# Swapping residues in a minibinder against a Kocuria WhiB family regulator

Target, a WhiB family transcriptional regulator from Kocuria (possibly one domain of it): MTTATKTLPGMTAEQEHEHAALLGRIEEQREQVPCVDGPNAGDWVTDEKHTQATAARACRACPLLVPCRAYAIRHAETGGVWGGLLPTQITAQARHYRAALDEDRRP

Starting minibinder, 89 residues: GSEEEKEYTNEEVERLFDELEEAYDKGDKKTANKILNELDEIKMRMNSSKALRYILRLSELVEEEVIDREEFLFVAEKLRKIFRKYLGR

The site was mostly helical. Helix 2 of the binder lay along target L65 to R69, while helix 3 reached from target R25, across A70 and I73, to the stretch between Q93 and D104. All structures and binding outcomes here were computed predictions, not measurements.

Each design was built on, and compared with, the best sequence so far, called the parent sequence. Swaps always refer to binder positions.

## L36V + E41F + K50Y

Binder E41 formed a salt bridge with target R60, while L36 and K50 only grazed target V66 and E103. The predicted effect was negative, and no reliable pose emerged. Phenylalanine cannot replace a salt bridge, which may have mattered, although the swaps were not separated.

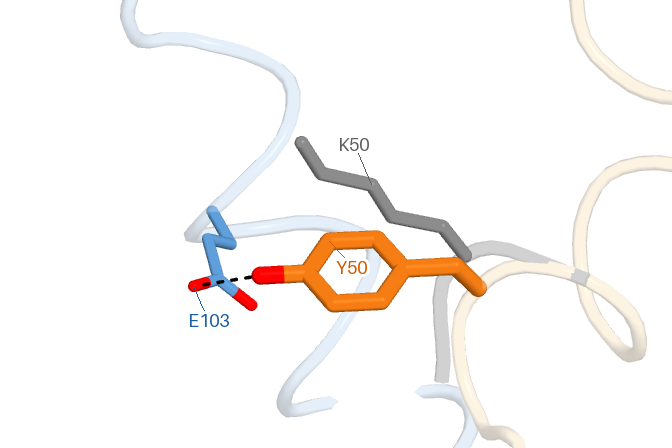
K50Y near target E103, with the old side chain gray, the new one orange and target residues blue. Each close-up shows one of several predicted models, with close polar atoms joined by dashes; the text goes by what most predictions agree on, which may be fewer bonds.

## S49Q + R53M + S59Y

Binder S49 hydrogen-bonded to target H96, R53 lay against target A100 and paired with D104, and S59 brushed target V66, P67 and A70. This set had a negative predicted effect, leaving the binder's placement uncertain. Losing the charge at 53 or crowding the surface at 59 could have contributed.

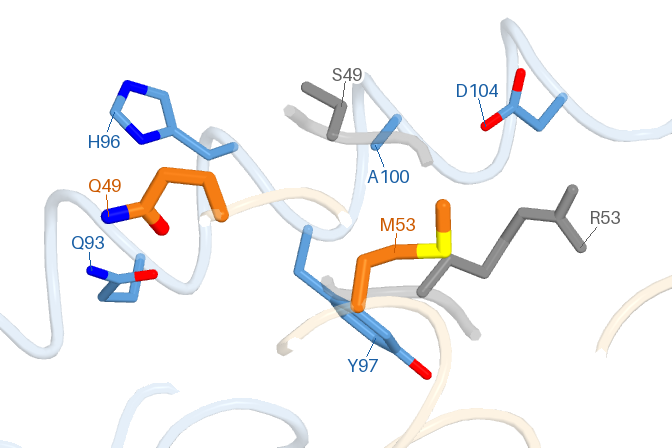
R53M and S49Q with target Q93, H96, Y97, A100 and D104.

## L36K + K43S + L52H

Binder L36 sat at the edge of target V66, K43 hydrogen-bonded to target Q93, and L52 rested on target Q93, H96 and Y97. The prediction was negative, without a trustworthy complex. Both leucines had become polar, plausibly weakening the binder's hydrophobic face.

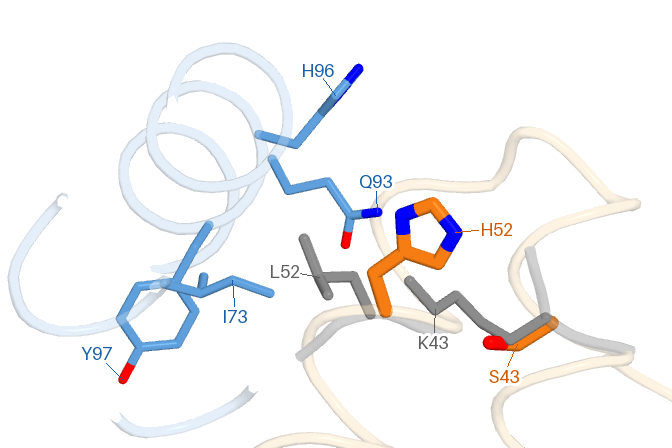
L52H and K43S on the parent's pose, with target I73, Q93, H96 and Y97.

## N37L + D40R + E41K

Binder N37 touched target L65, D40 touched target V66 and paired with R69, and E41 paired with target R60. Together the swaps were predicted to have a negative effect, and the pose became unreliable. Two acids facing arginines had turned basic, so repulsion was a likely factor.

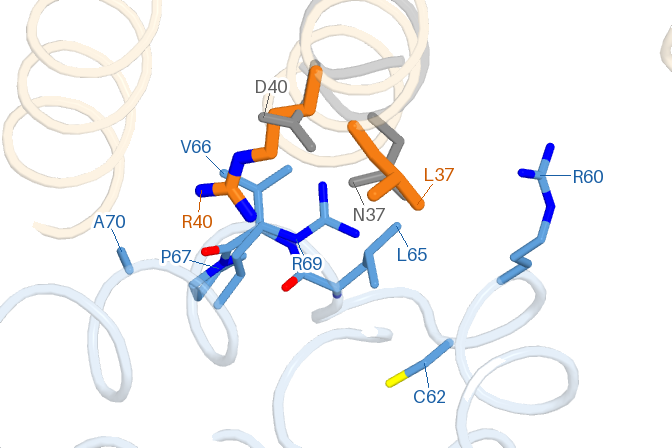
N37L and D40R on the parent's pose, with target R60, L65, V66 and R69.

## N33E + L36F + K43F

Binder N33 leaned on target P67, L36 skimmed target V66, and K43 donated a hydrogen bond to target Q93. The predicted effect came out negative. With no dependable pose, the contacts could not show whether the new charge or either ring was responsible.

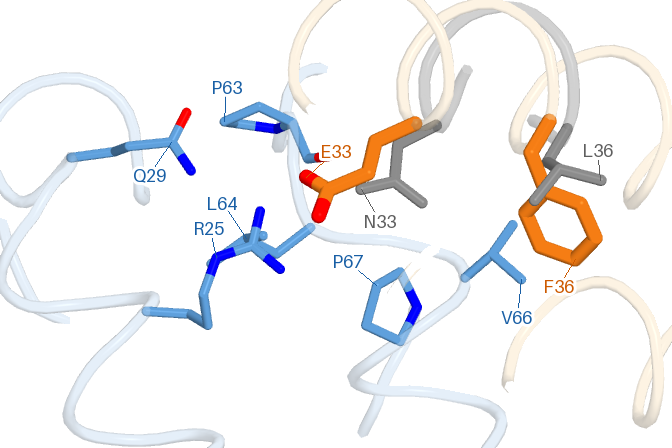
N33E and L36F on the parent's pose, with target R25, Q29, V66 and P67.

## E41Y + R53D + L56R

Binder E41 and R53 made salt bridges to target R60 and D104 respectively, and L56 covered target A70, I73 and Y97. The predicted effect was about neutral, and the parent sequence was kept.

The binder shifted. Its Y41 hydrogen-bonded to target R60, D53 paired with target R74 and hydrogen-bonded to Y97, and R56 paired with target E18 while lying near the like-charged R74. The new interactions apparently just offset those given up.

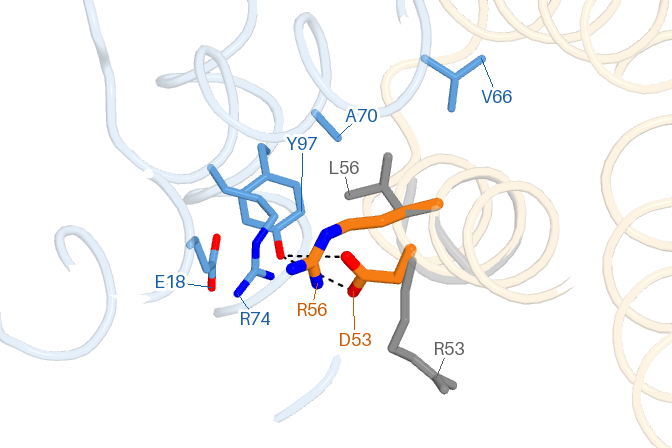
L56R and R53D, with the old binder laid onto the new pose, near target E18, A70, R74 and Y97.

## K30M + E41K + N47S

Binder K30 lay against target Q29, E41 paired with target R60, and N47, in a loop, hardly reached target H96. Predicted binding moved in the negative direction, with no convincing pose. A lysine facing target R60 was again a suspect, though not tested alone.

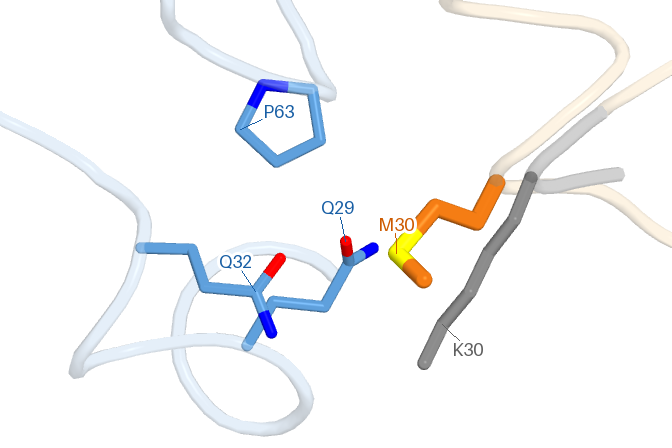
K30M with target Q29, Q32 and P63.

## K30Q + D40R + E60N

Binder K30 contacted target Q29, D40 contacted target V66 and R69, and E60 lightly touched target R74. The result was a negative predicted effect and an unresolved placement. Both acids had been near target arginines, so charge complementarity probably suffered.

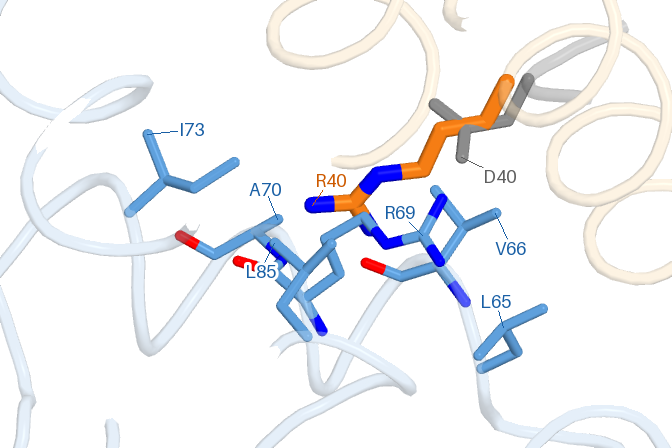
D40R on the parent's pose, with target L65, V66, R69 and I73.

## N33E + E38S + D40R

Binder N33 met target P67, E38 had no consistent partner, and D40 held its salt bridge to target R69. The predicted effect was negative. Like the earlier designs carrying D40R, this one lacked a credible pose, suggesting that arginine was unwelcome opposite target R69, although other swaps always accompanied it.

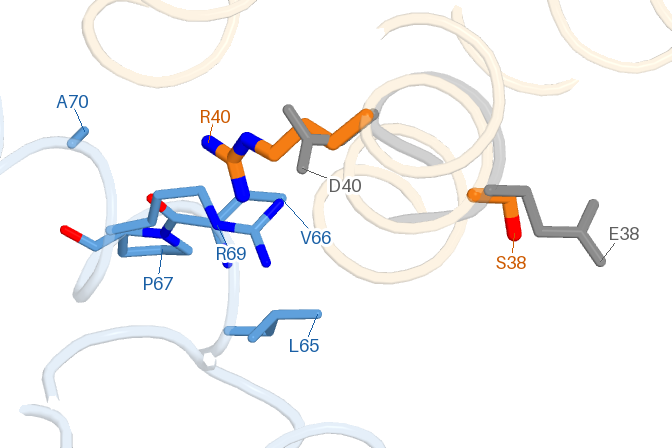
D40R and E38S on the parent's pose, with target V66, P67 and R69.

## L56V

Binder L56 sat in the middle of the interface, against target A70, I73 and Y97. Shortening it to valine had a positive predicted effect, and this design became the parent sequence.

V56 contacted target A70, R74 and Y97. Elsewhere, binder L36 settled onto target V66, and E60 gained a salt bridge to target R74. The smaller side chain probably let the neighbouring residues approach more closely.

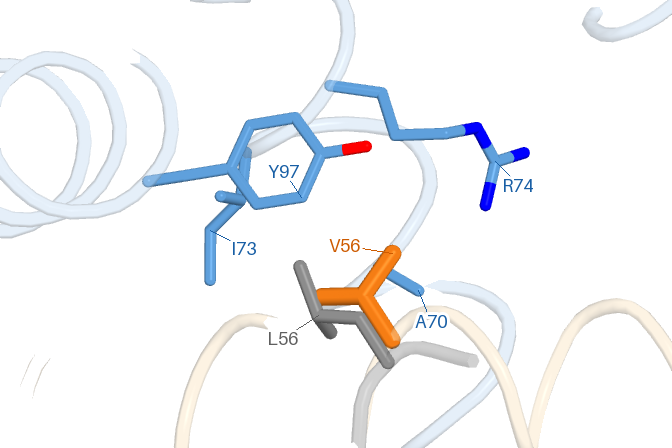
L56V with target A70, I73, R74 and Y97.

## D25E + R53Y + E60Y

Binder D25, in helix 1, made no lasting contact. R53 stretched over target Y97, A100 and L101 to pair with D104, and E60 paired with target R74. The predicted effect was strongly positive, and all three swaps were carried forward.

Y53 covered the same residues as the arginine and hydrogen-bonded to target D104. Y60 spread over target E18, A70, Y71 and R74, hydrogen-bonding to E18, while binder E25 stayed out of the interface. Tyrosine offers a broad ring with a polar tip, which likely suited these mixed surfaces, but neither tyrosine was tested alone.

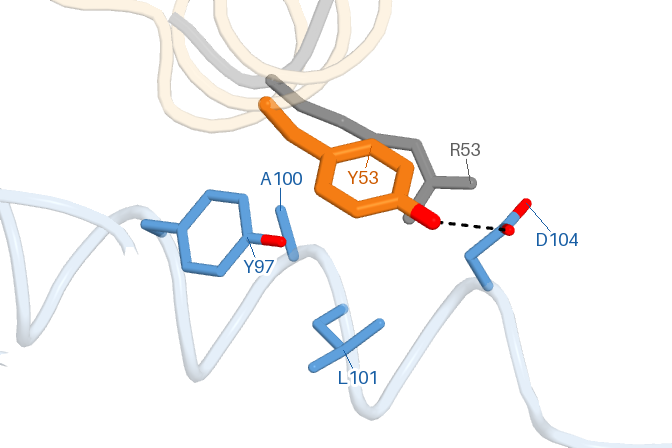
R53Y with target Y97, A100, L101 and D104.

## N37Y + R57N + E63D

In the new parent sequence, N37 touched target V66, R57 formed a salt bridge with target D104, and E63 paired with target R25 while resting on P67. A large negative effect was predicted.

Y37 reached target L65 and V66, but N57 lost the salt bridge and only grazed target Y97. D63 kept target R25 and lost P67. The shorter side chains at 57 and 63 may have given up more than the ring added.

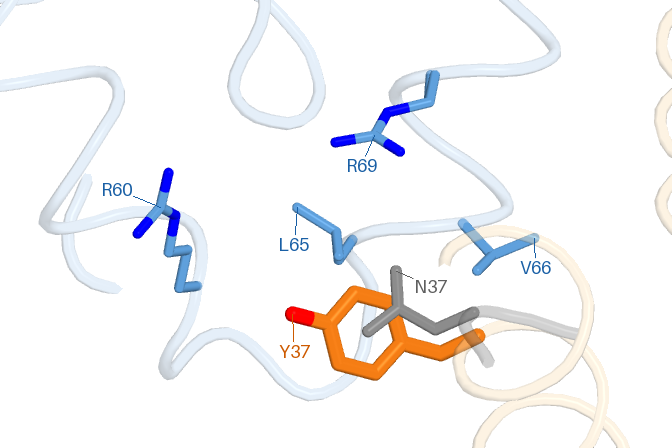
N37Y with target R60, L65, V66 and R69.

## K29F + L52F + Y54H

Binder K29 lay near the like-charged target R25, L52 contacted target I73, Q93, H96 and Y97, and Y54 brushed target D104. The prediction was strongly negative.

The pose moved, placing F52 against target A70, I73, R74 and Y97, while F29 and H54 found no stable partners. Binder L36 and N37 came away from target V66. The ring at 52 may have been too bulky for the earlier arrangement.

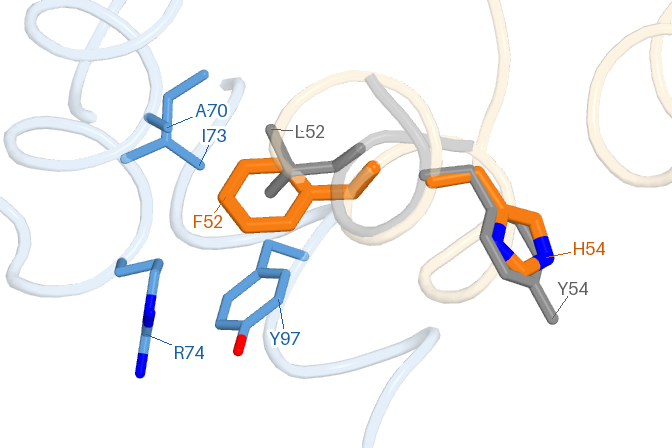
L52F and Y54H, with the old binder laid onto the new pose, near target A70, I73, R74 and Y97.

## R57H

Binder R57 supplied the salt bridge to target D104. On its own, this swap had a large negative predicted effect.

H57 only skimmed target Y97. Binder L52 also lost target Y97, and Y60 lost its hydrogen bond to target E18. Histidine is shorter than arginine and mostly uncharged, so the salt bridge probably helped seat helix 3. The earlier design containing R57N fitted this reading.

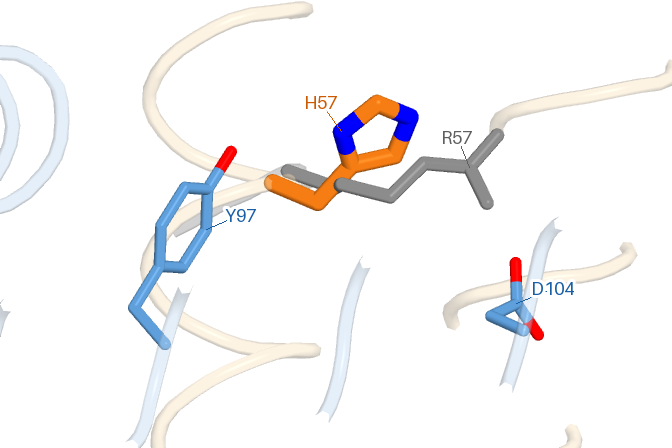
R57H with target Y97 and D104.

## K30E + S59A + E63M

Binder K30 no longer had a steady contact, S59 lightly touched target V66, P67 and A70, and E63 met target R25 and P67. The predicted effect was positive, making this the parent sequence.

M63 gave up the salt bridge but nestled among target A21, L22, R25 and P67. E30 grazed target Q29, and A59 remained a light contact. Binder N37 gained hydrogen bonds to the backbone of target C62 and P63. Methionine's flexible, nonpolar chain plausibly suited this largely hydrophobic patch, though its share was not isolated.

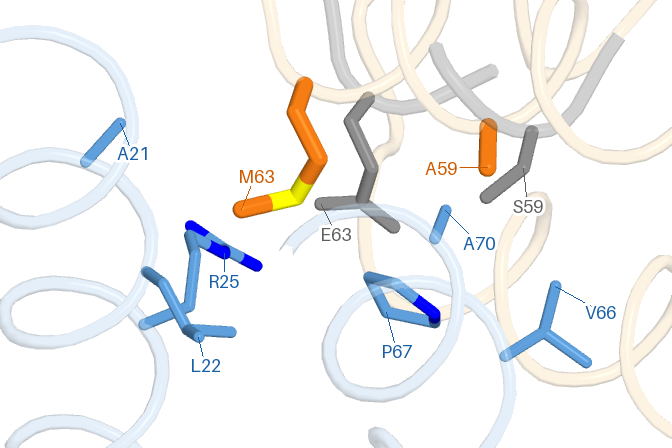
E63M and S59A with target A21, L22, R25, V66, P67 and A70.

## K29Q + Y53I + M63V

Binder K29 rested on target R25, Y53 spanned target Y97, A100, L101 and D104, and M63 filled the patch around target L22. These swaps gave a negative predicted effect.

Q29 kept target R25, but I53 retained only target A100 and L101. V63 lost target L22, although its backbone hydrogen-bonded to R25. Binder N37 also lost its bonds to target C62 and P63. The shorter, branched residues probably covered too little surface.

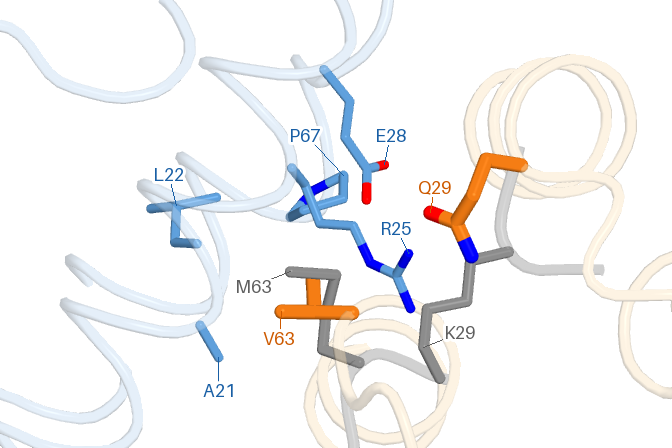
M63V and K29Q with target A21, L22, R25, E28 and P67.

## N33W + Y53V + V56R

Binder N33 touched target P67, Y53 lay across target Y97 to D104, and V56 contacted target A70, I73, R74 and Y97. The predicted effect was sharply negative, and no reliable pose remained. Arginine at 56 had been tolerated earlier in a shifted pose with D53; here it may have crowded target R74 without that acidic neighbour.

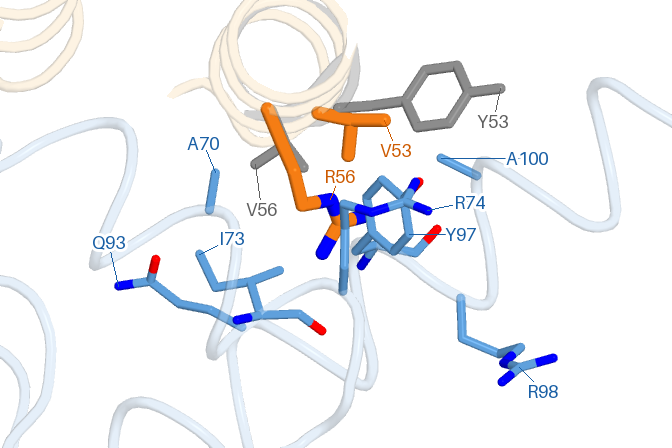
V56R and Y53V on the parent's pose, with target A70, I73, R74, Y97 and A100.

## D40M + L52Q + V56I

Binder D40 touched target V66 and paired with R69, L52 touched target Q93, and V56 sat among target A70, I73, R74 and Y97. The predicted effect was negative by a wide margin.

M40 contacted target V66 and R69 without a salt bridge, and I56 lost target R74. Q52 gained hydrogen bonds to target Q93 and contact with I73, H96 and Y97, but binder N33 left target P67. The lost charge pair and extra bulk at 56 may have outweighed these gains.

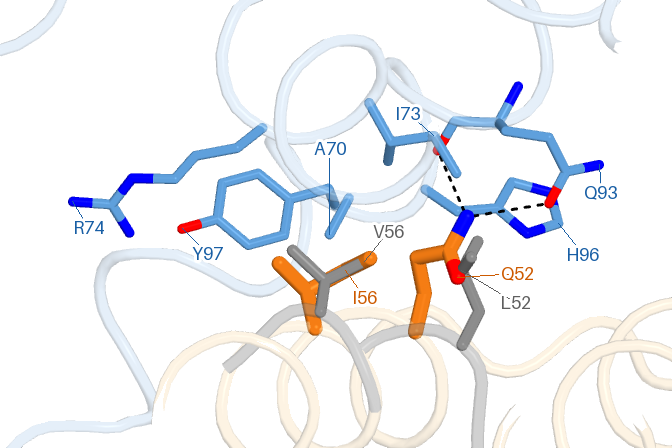
V56I and L52Q with target A70, I73, R74, Q93, H96 and Y97.

## The best design and what the target wants

The best design carried D25E + K30E + R53Y + L56V + S59A + E60Y + E63M. Its predicted binding was far better than the start's, with a confidently modelled interface.

Final sequence: GSEEEKEYTNEEVERLFDELEEAYEKGDKETANKILNELDEIKMRMNSSKALYYIVRLAYLVMEEVIDREEFLFVAEKLRKIFRKYLGR

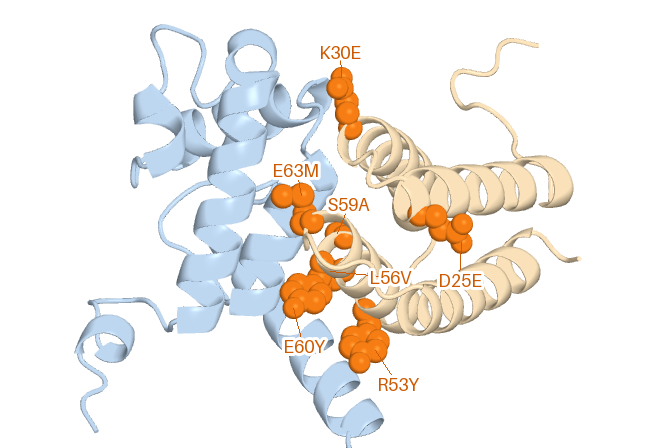
The final complex, with the target pale blue, the binder pale orange and side chains that differ from the start as orange spheres.

The predictions favored a binder whose helix 3 carried most of the interface. The clearest preferences, each tested by a single swap, were a compact valine at 56 against target A70, I73, R74 and Y97, and arginine at 57 to pair with target D104. Combined swaps pointed to tyrosine at 53 over target Y97, A100 and L101, tyrosine at 60 between target E18 and R74, and methionine at 63 against target A21, L22 and P67. Leucine remained at 52, beside target Q93.

On helix 2, the predictions favored keeping N33 on target P67, L36 on target V66, N37 to hydrogen-bond with the target backbone around C62, and an acid at 40 opposite target R69. They argued against histidine or asparagine at 57 and, less firmly because these swaps came in groups, against positive charge at 40 or 41, extra bulk at 52 or 56, and short branched side chains at 53 or 63.